Binding this site means answering two kinds of chemistry at once: a scatter of positive charges that call for acids, and between them exposed aromatic rings that call for nonpolar or ring-bearing side chains. A few acidic residues on the same surface complicate matters, since an acid placed carelessly meets one of its own kind. The target is a zinc-finger-containing protein from Pectobacteriaceae, and the chain shown may be only one domain of it.

Target sequence: MICPYCNCSASLVKGCEIYPHRAELAEQFYWICPQCKAYSGCHKGQGRPLGTLANEELRQLRRKVHWLFDPTWKNAGIQREDGYVWLARKLNIPLHRCHIGLFDVELCQRAIKVLQSNKIPLNN

The binder was an 85-residue, three-helix miniprotein. Nobody has measured binding here; the structures and the effects of mutations alike were computed by a structure prediction model.

Starting binder sequence: SSKKRKALKLIRKIIELPISYVKKNKSNIDEIFDLVTFLRDEEDEHDIEIKELGDLYEIVLALEKGDKKVMLSKARKLRSKVDSQ

Predicted structure:
Amino acid sequence: MICPYCNCSASLVKGCEIYPHRAELAEQFYWICPQCKAYSGCHKGQGRPLGTLANEELRQLRRKVHWLFDPTWKNAGIQREDGYVWLARKLNIPLHRCHIGLFDVELCQRAIKVLQSNKIPLNN
Amino acid sequence: SSKKRKALKLIRKIIELPISYVKKNKSNIDEIFDLVTFLRDEEDEHDIEIKELGDLYEIVLALEKGDKKVMLSKARKLRSKVDSQ
């Protein structure tokens, strides 16, 4: 995996190397750029990244999307995947590209605007 | 279940990170988010509901915006709620 900011090879590390005081994260995997510290988490128990490497700016935006998105589908009483169907439709992107770990800065900003302005409608 | 009990203990620890940030001016938002991600995976893996995650989301949003009074108020409320269980 290549860091998009530094063009160097990212390193695969375990959570105990990043958060030595957090046993809960010790067995998680992370891809991290040794130069700029851009990183991404991995699927549980695997070295496969959840998304693209993100610097601090992009991580802040992705966190905000997550914080706005999760209550939206929970409050509507629907499943997370149906929430993603709704979000993908509002963003006018294919569902398979609607994973917050893949969002760039511009798509995060659009998602934040959508999530602050809309509620998921009840099914009819 | 024992998984929900472990999750509540972790949430109790997570609450102290935002409070520590404001009081000690430490940056720990990435750590908080990675811990919250872990808890969401636990919800899915064990088919449990951790209602307190919603309150934690609001705390982190307030912290991200720099609304320190709002963040502290919500953090203390959640801490009290968790400690009463």

In the starting model, the binder's helix 2 did most of the work. Its D30, E31 and D34 faced the target's Y19, R22, Y39, R59 and R63, while F33 lay against W67. Farther along, R40 reached the target's D70, and several acids met K44, K74 and R80. Helix 3 added Y57, V60 and L61 around W67, and helix 1 touched E24.

The first mutant was F33L + Y57A. On helix 2, F33 had packed against the target's R63, H66 and W67; on helix 3, Y57 had packed on W67, D70 and P71 and hydrogen-bonded to D70. There is reason to expect that F33L + Y57A makes binding to the target much weaker, so the parent sequence stood. The model gave no placement firm enough to read new contacts from. Both mutations removed an aromatic ring from the surroundings of W67, a likely cause, though their shares cannot be separated.

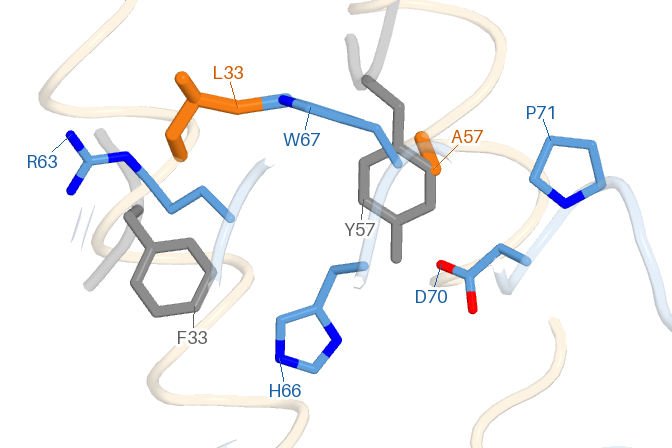
Close-up of F33L and Y57A near the target's R63, H66, W67, D70 and P71, with old side chains gray, new ones orange and target residues blue. Only one of the repeated predictions is pictured each time, with dashes for its possible hydrogen bonds; the text counts only contacts that most of the models share.

Next came E49N + G54N, at a loop position and at the start of helix 3. Neither E49 nor G54 had held a steady contact with the target. For this mutant, predicted affinity relative to the parent sequence rose by a large margin, and both mutations were carried forward. N49 hydrogen-bonded to the target's K74, while N54 packed on P71 and K74 and hydrogen-bonded to N75. Polar asparagine side chains probably suited this polar edge, but which of the two mattered more is unknown.

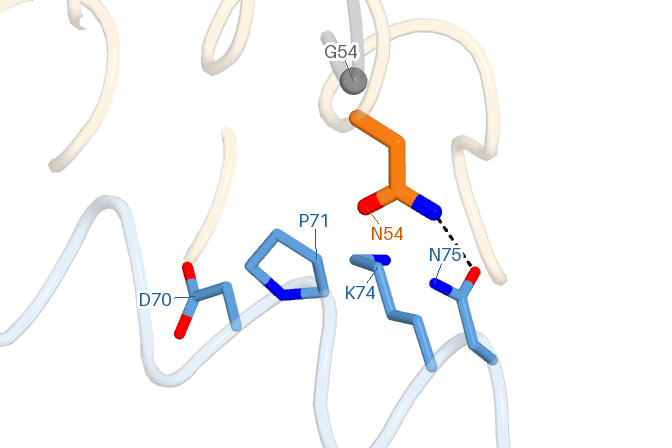
Close-up of G54N beside the target's D70, P71, K74 and N75.

R40F + E43R changed two charged residues on helix 2. R40 had hydrogen-bonded to and packed on the target's H66 and paired with D70, though it also sat near R80, a like charge. E43 had formed salt bridges with K74 and R80. Relative to the parent sequence, predicted binding deteriorated severely, and neither mutation was kept. The binder shifted, and neither F40 nor R43 held a steady contact. A likely reason is charge: F40 could not pair with D70, and R43 would repel K74 and R80.

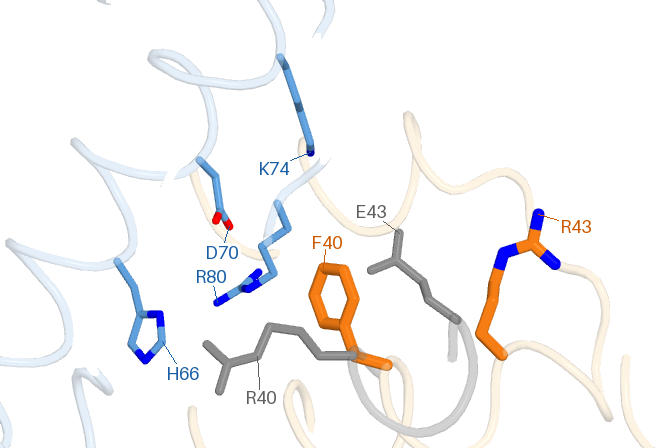
Close-up of R40F and E43R near the target's H66, D70, K74 and R80.

L17R + D34G paired a helix 1 residue with one on helix 2. L17 had only grazed the target's R22, whereas D34 had hydrogen-bonded to Y19 and Y39 and packed on Y19 and Y30. Bottom line on L17R + D34G: much poorer predicted binding, with the parent sequence retained. No trustworthy arrangement emerged, so new contacts could not be assigned. Glycine has no side chain with which to replace D34's contacts, which may explain part of the loss.

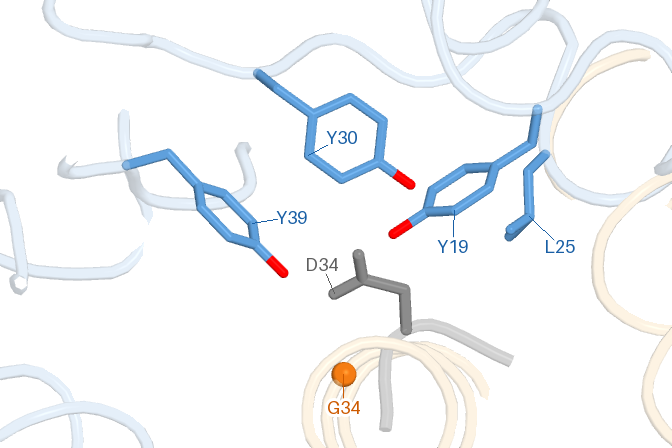
Close-up of D34G, laid onto the earlier design's pose, near the target's Y19, L25, Y30 and Y39.

D34 was changed again in D34R + E43W. The parent contacts were those already described: D34 with the three tyrosines, E43 with K74 and R80. Our calculations indicated that D34R + E43W strongly disfavored complex formation with the target, and the parent sequence was unchanged. The model was again too unsure of the complex to show what R34 or W43 touched. Both mutations removed a negative charge from a surface rich in lysine and arginine, a plausible cause.

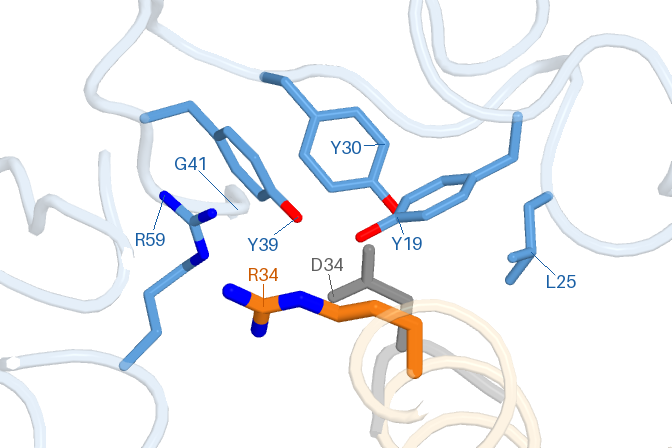
Close-up of D34R near the target's Y19, L25, Y30, Y39, G41 and R59.

V60L + E64L altered helix 3. V60 had packed on the target's W67; E64 had formed a salt bridge with R63 and a hydrogen bond with W67. The binder was changed by V60L + E64L, and what followed for predicted binding was enhancement, clear but smaller than that from the asparagine pair. Both mutations joined the parent sequence. L60 and L64 both packed on W67, and D34 gained packing on Y39, while V36 lost its touch on W67. Nonpolar side chains probably suited the tryptophan's ring, though the two leucines were not tested apart.

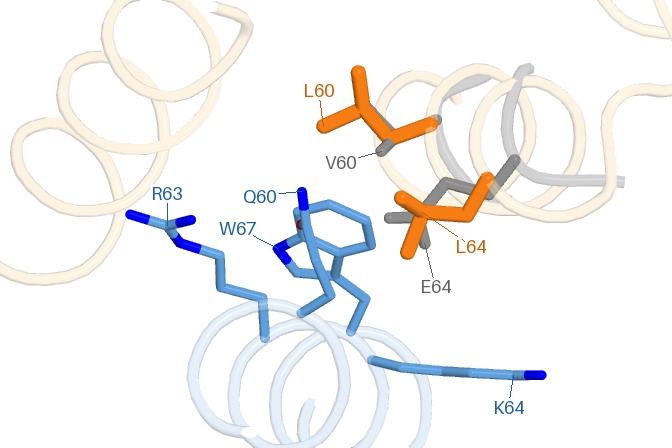
Close-up of V60L and E64L near the target's Q60, R63, K64 and W67.

D30E + F38Y returned to helix 2. D30 had hydrogen-bonded to and packed on the target's Y39 and formed salt bridges with R59 and R63; F38 had packed on E24. There is reason to expect that D30E + F38Y makes binding to the target much weaker, and the parent sequence stood. No dependable complex was produced. Since D30E kept the charge and F38Y kept the ring, the contacts alone do not explain so large a loss.

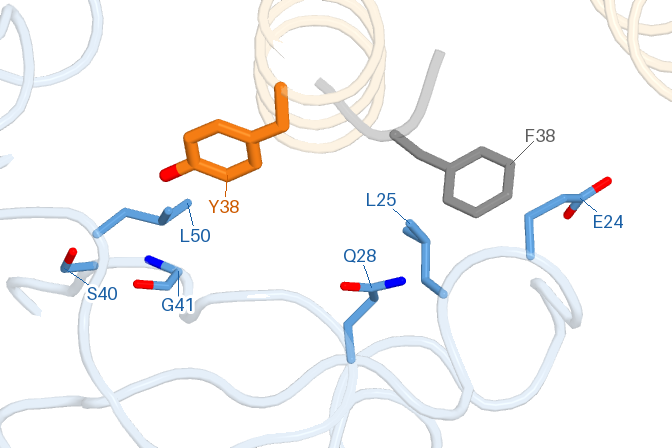
Close-up of F38Y, laid onto the earlier design's pose, near the target's E24, L25, Q28, S40, G41 and L50.

K13E + V36A joined helix 1 to helix 2. K13 had paired with the target's E24 while lying near the like-charged R22, and V36 had barely met W67. For the K13E + V36A mutant, predicted affinity relative to the parent sequence fell sharply; neither mutation was kept. E13 now sat near E24, acid against acid, while A36 packed on W67. The charge clash is the more evident suspect, but the pair was never split.

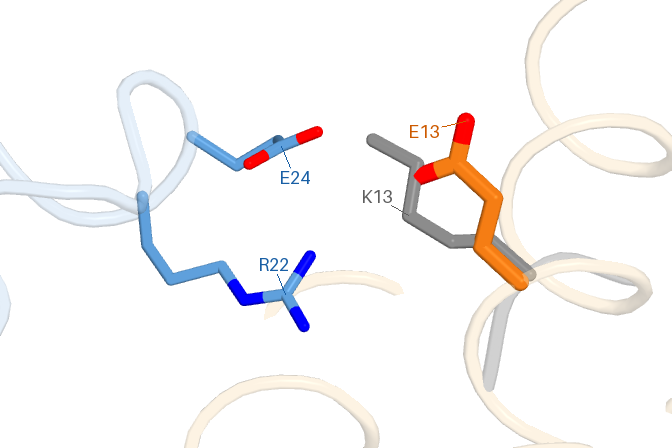
Close-up of K13E near the target's R22 and E24.

In D30E + E31G, the D30 contacts were as before, and the neighboring E31 had packed on the target's Y19 and R22, hydrogen-bonded to H21 and formed a salt bridge with R22. Relative to the parent sequence, predicted binding deteriorated greatly, and the parent was retained. E30 kept its salt bridges with R59 and R63 but lost Y39 and came close to the acidic E56; G31 hardly met Y19 or L25. Glycine's missing side chain probably contributed.

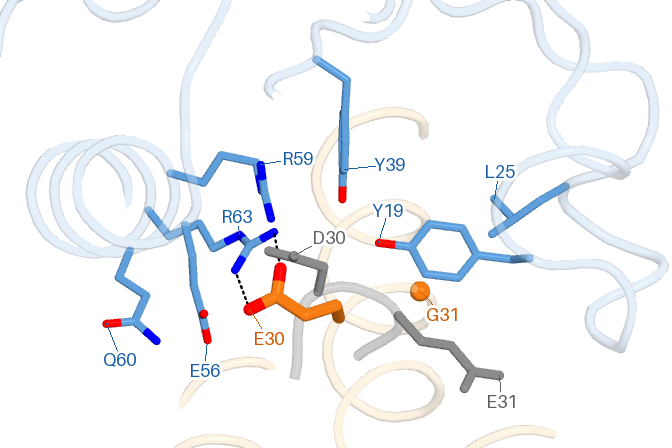
Close-up of D30E and E31G near the target's Y19, L25, Y39, E56, R59, Q60 and R63.

L10F + D44G touched helix 1 and the far end of helix 2. L10 had packed on the target's E24, and D44 had packed on and paired with R80. Bottom line on L10F + D44G: poorer predicted binding, a plain loss rather than a drastic one, with no change to the parent sequence. Neither new residue made a steady contact, and E43 lost its salt bridge with K74. Removing an acid from beside R80 may have hurt, but the effect of L10F remains unresolved.

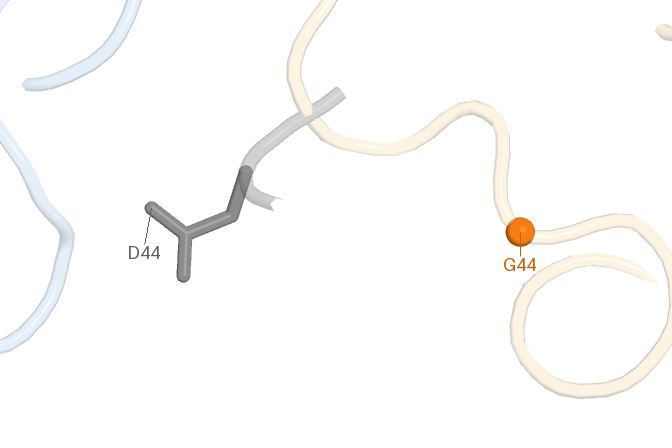
Close-up of D44G, with the old binder laid onto the new pose and no target residue close enough to be drawn.

L35N + F38Y altered two nonpolar helix 2 residues. L35 had packed on the target's R22 and L25, and F38 on E24. Our calculations indicated that L35N + F38Y strongly disfavored complex formation with the target, so the parent sequence remained. N35 kept only L25, and Y38 packed on Q28 instead of E24. Polar asparagine is probably a poorer neighbor for L25 than leucine was.

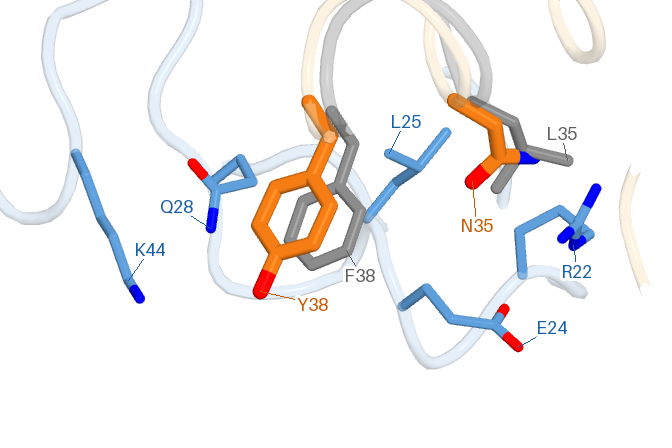
Close-up of L35N and F38Y near the target's R22, E24, L25, Q28 and K44.

D30N + F38S began from the same parent contacts: D30 with Y39, R59 and R63, and F38 with E24. The binder was changed by D30N + F38S, and what followed for predicted binding was severe impairment; neither mutation was carried forward. The pose moved, N30 packed on R63, S38 packed on L50, and D34 lost Y19. Asparagine lacks the charge that had paired with two arginines, a likely part of the cause.

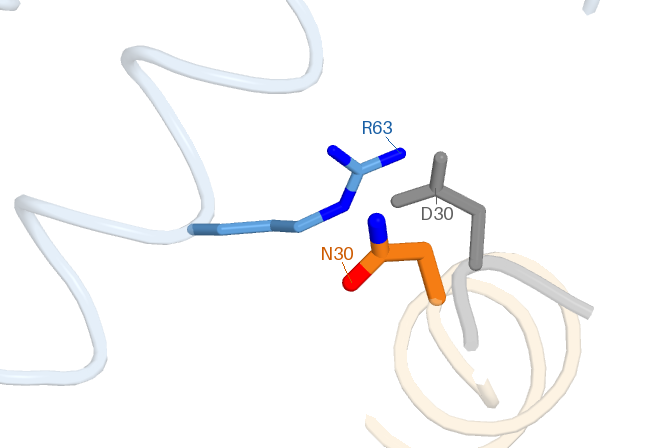
Close-up of D30N near the target's R63, with the old binder laid onto the new pose.

L17Y + L35V concerned L17, which had only brushed the target's R22, and L35, which had packed on R22 and L25. There is reason to expect that L17Y + L35V makes binding to the target much weaker, and the parent sequence stood. The predicted complex was too uncertain to interpret. Valine is smaller than leucine and may have filled the space less well, but L17Y could equally be responsible.

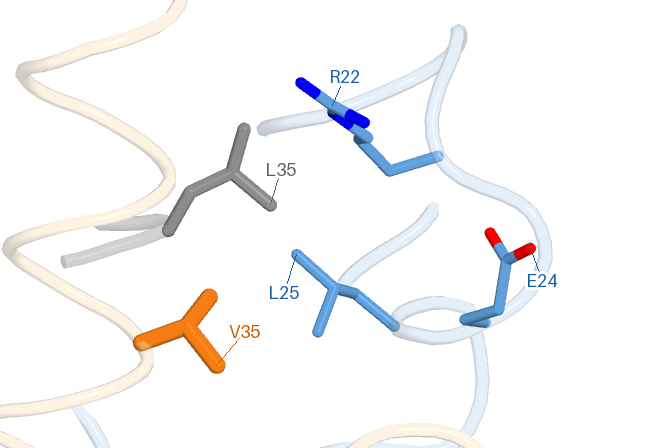
Close-up of L35V near the target's R22, E24 and L25.

L10K + E31Y replaced L10, which had packed on the target's E24, and E31, which had contacted Y19, H21 and R22. For this mutant, predicted affinity relative to the parent sequence stayed about level, so the parent was kept. K10 made no steady contact, but Y31 packed on Y19, R22 and L25. That aromatic packing may have offset the lost salt bridge with R22, which therefore looks replaceable.

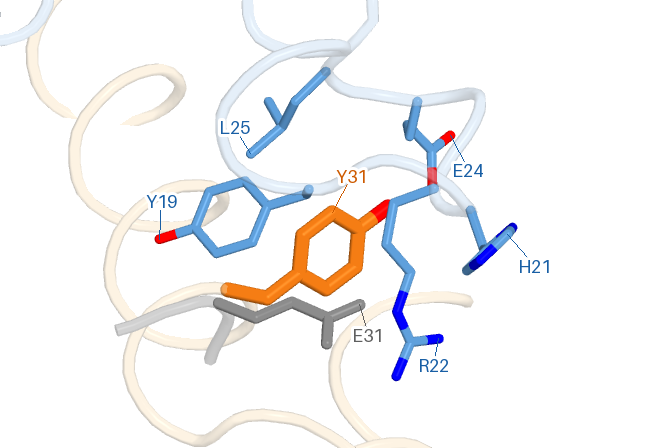
Close-up of E31Y near the target's Y19, H21, R22, E24 and L25.

L35V + Y57F again changed L35, in contact with the target's R22 and L25, together with Y57, which had packed on W67 and P71 and hydrogen-bonded to D70. Relative to the parent sequence, predicted binding deteriorated greatly, and neither mutation was kept. V35 retained L25 but not R22. F57 still packed on W67, D70 and P71, but without the hydroxyl it could not keep the hydrogen bond to D70, one likely cost.

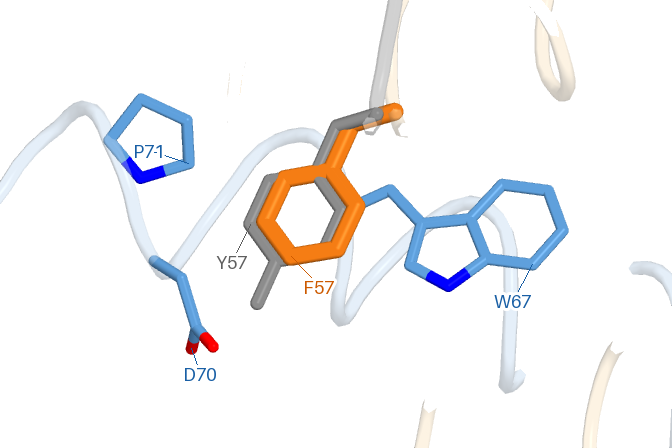
Close-up of Y57F near the target's W67, D70 and P71.

D34E + L64F lengthened one acid and enlarged one nonpolar residue. D34 had contacted the target's Y19, Y30 and Y39 and paired with R63; L64 had packed on W67. Bottom line on D34E + L64F: poorer predicted binding, by a plain margin, with the parent sequence retained. E34 kept R63 and the tyrosines, though not the hydrogen bond to Y19, and added L25. F64 packed on Q60 and W67. These contacts do not explain the decline.

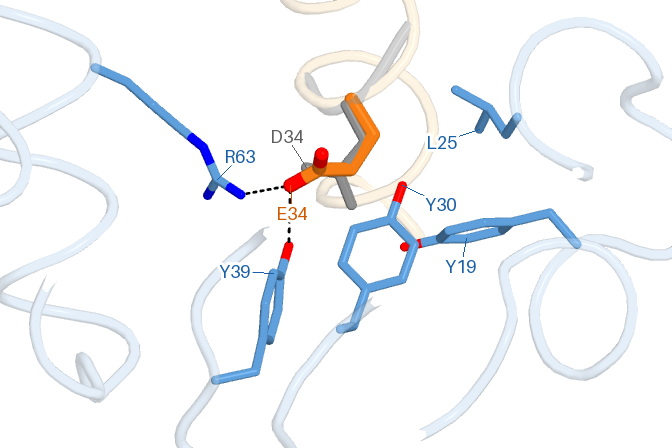
Close-up of D34E from the D34E + L64F mutant, near the target's Y19, L25, Y30, Y39 and R63.

D34E + E45K placed the same D34 mutation beside a charge reversal at E45, which had packed on and paired with the target's K44. Our calculations indicated that D34E + E45K was roughly neutral toward complex formation with the target, and the parent sequence was left as it was. E34 made the same contacts as in the previous mutant, while K45 sat against like-charged K44 and E42 lost its salt bridge there. E34 kept the negative charge facing R63, which may be why it was tolerated.

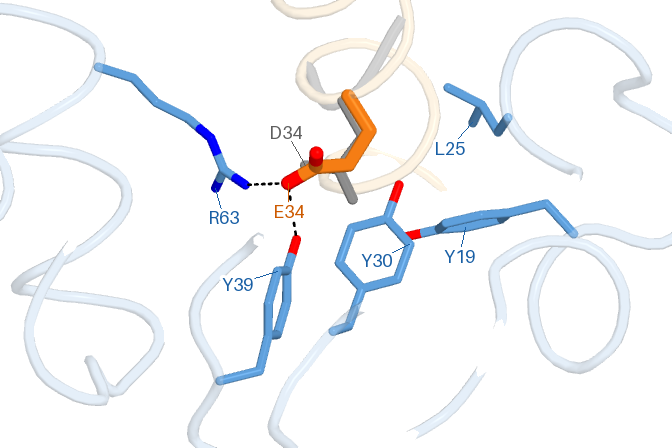
Close-up of D34E from the D34E + E45K mutant, near the target's Y19, L25, Y30, Y39 and R63.

I29Q + F38R changed I29, which had barely reached the target's Q60, and F38, which had packed on E24. The binder was changed by I29Q + F38R, and what followed was no clear net effect on predicted binding; the parent sequence was kept. Q29 packed on R63, R38 packed on L25 and Q28, and N49 regained its hydrogen bond to K74, while R40 lost its own to H66. These gains and losses may have roughly cancelled.

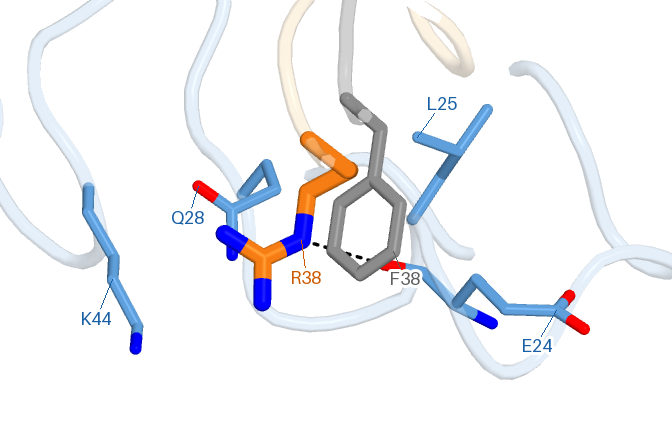
Close-up of F38R near the target's E24, L25, Q28 and K44.

D30Y + F38I replaced D30, with its contacts to the target's Y39, R59 and R63, and F38, which had packed on E24. There is reason to expect that D30Y + F38I makes binding to the target much weaker, and the parent sequence stood. The model offered no reliable complex. Tyrosine carries no negative charge for the two arginines, which probably mattered.

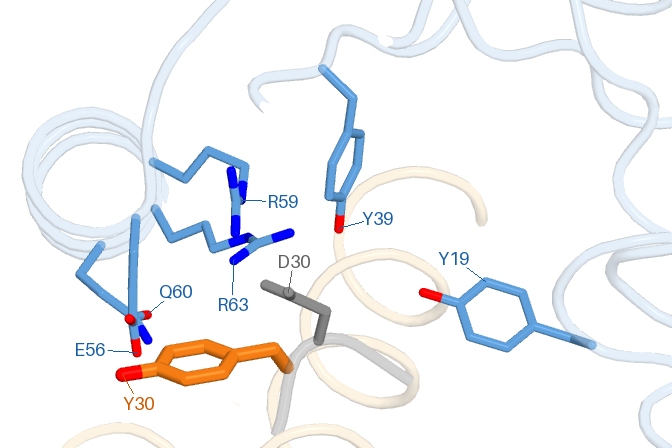
Close-up of D30Y, laid onto the earlier design's pose, near the target's Y19, Y39, E56, R59, Q60 and R63.

The best predicted design was therefore the starting binder with E49N, G54N, V60L and E64L, expected to bind far better than the start.

Final binder sequence: SSKKRKALKLIRKIIELPISYVKKNKSNIDEIFDLVTFLRDEEDEHDINIKELNDLYEILLALLKGDKKVMLSKARKLRSKVDSQ

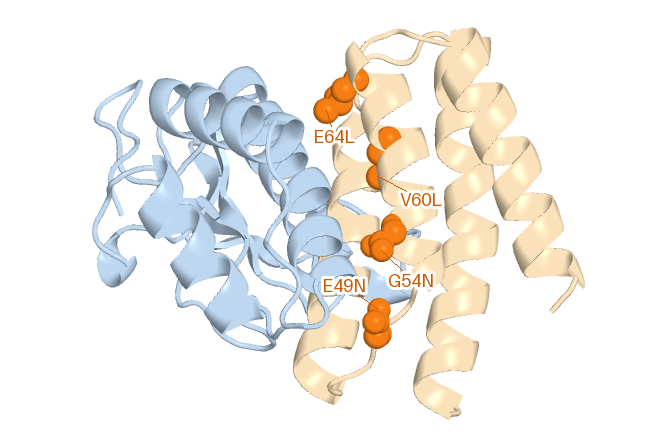
The whole final complex, with the target pale blue, the binder pale orange and the side chains that differ from the start shown as orange spheres.

What this target wants, as far as the predictions go, is an acidic and aromatic helix 2 braced by a nonpolar helix 3. They favor aspartate at 30, facing R59, R63 and Y39: glutamate, asparagine and tyrosine there all appeared in much weaker mutants, though always with a second mutation. Position 34 seems to need an acid, with glutamate tolerated in one pairing and glycine and arginine found only in poor ones. Position 31 looks more flexible, since tyrosine could stand in for glutamate.

Around W67, the predictions favor keeping F33 and Y57 and placing leucines at 60 and 64; phenylalanine at 64 is doubtful. Leucine at 35 is the safer choice beside L25. Position 38 is less clear, because arginine was tolerated while tyrosine, serine and isoleucine appeared only beside changes at 30 or 35. At the edges, they favor R40 for D70, acids at 43 and 44 for K74 and R80, K13 for E24, and the asparagines at 49 and 54 as a pair. Reversing charge at 13 or 43 is best avoided, although position 45 seemed to tolerate it.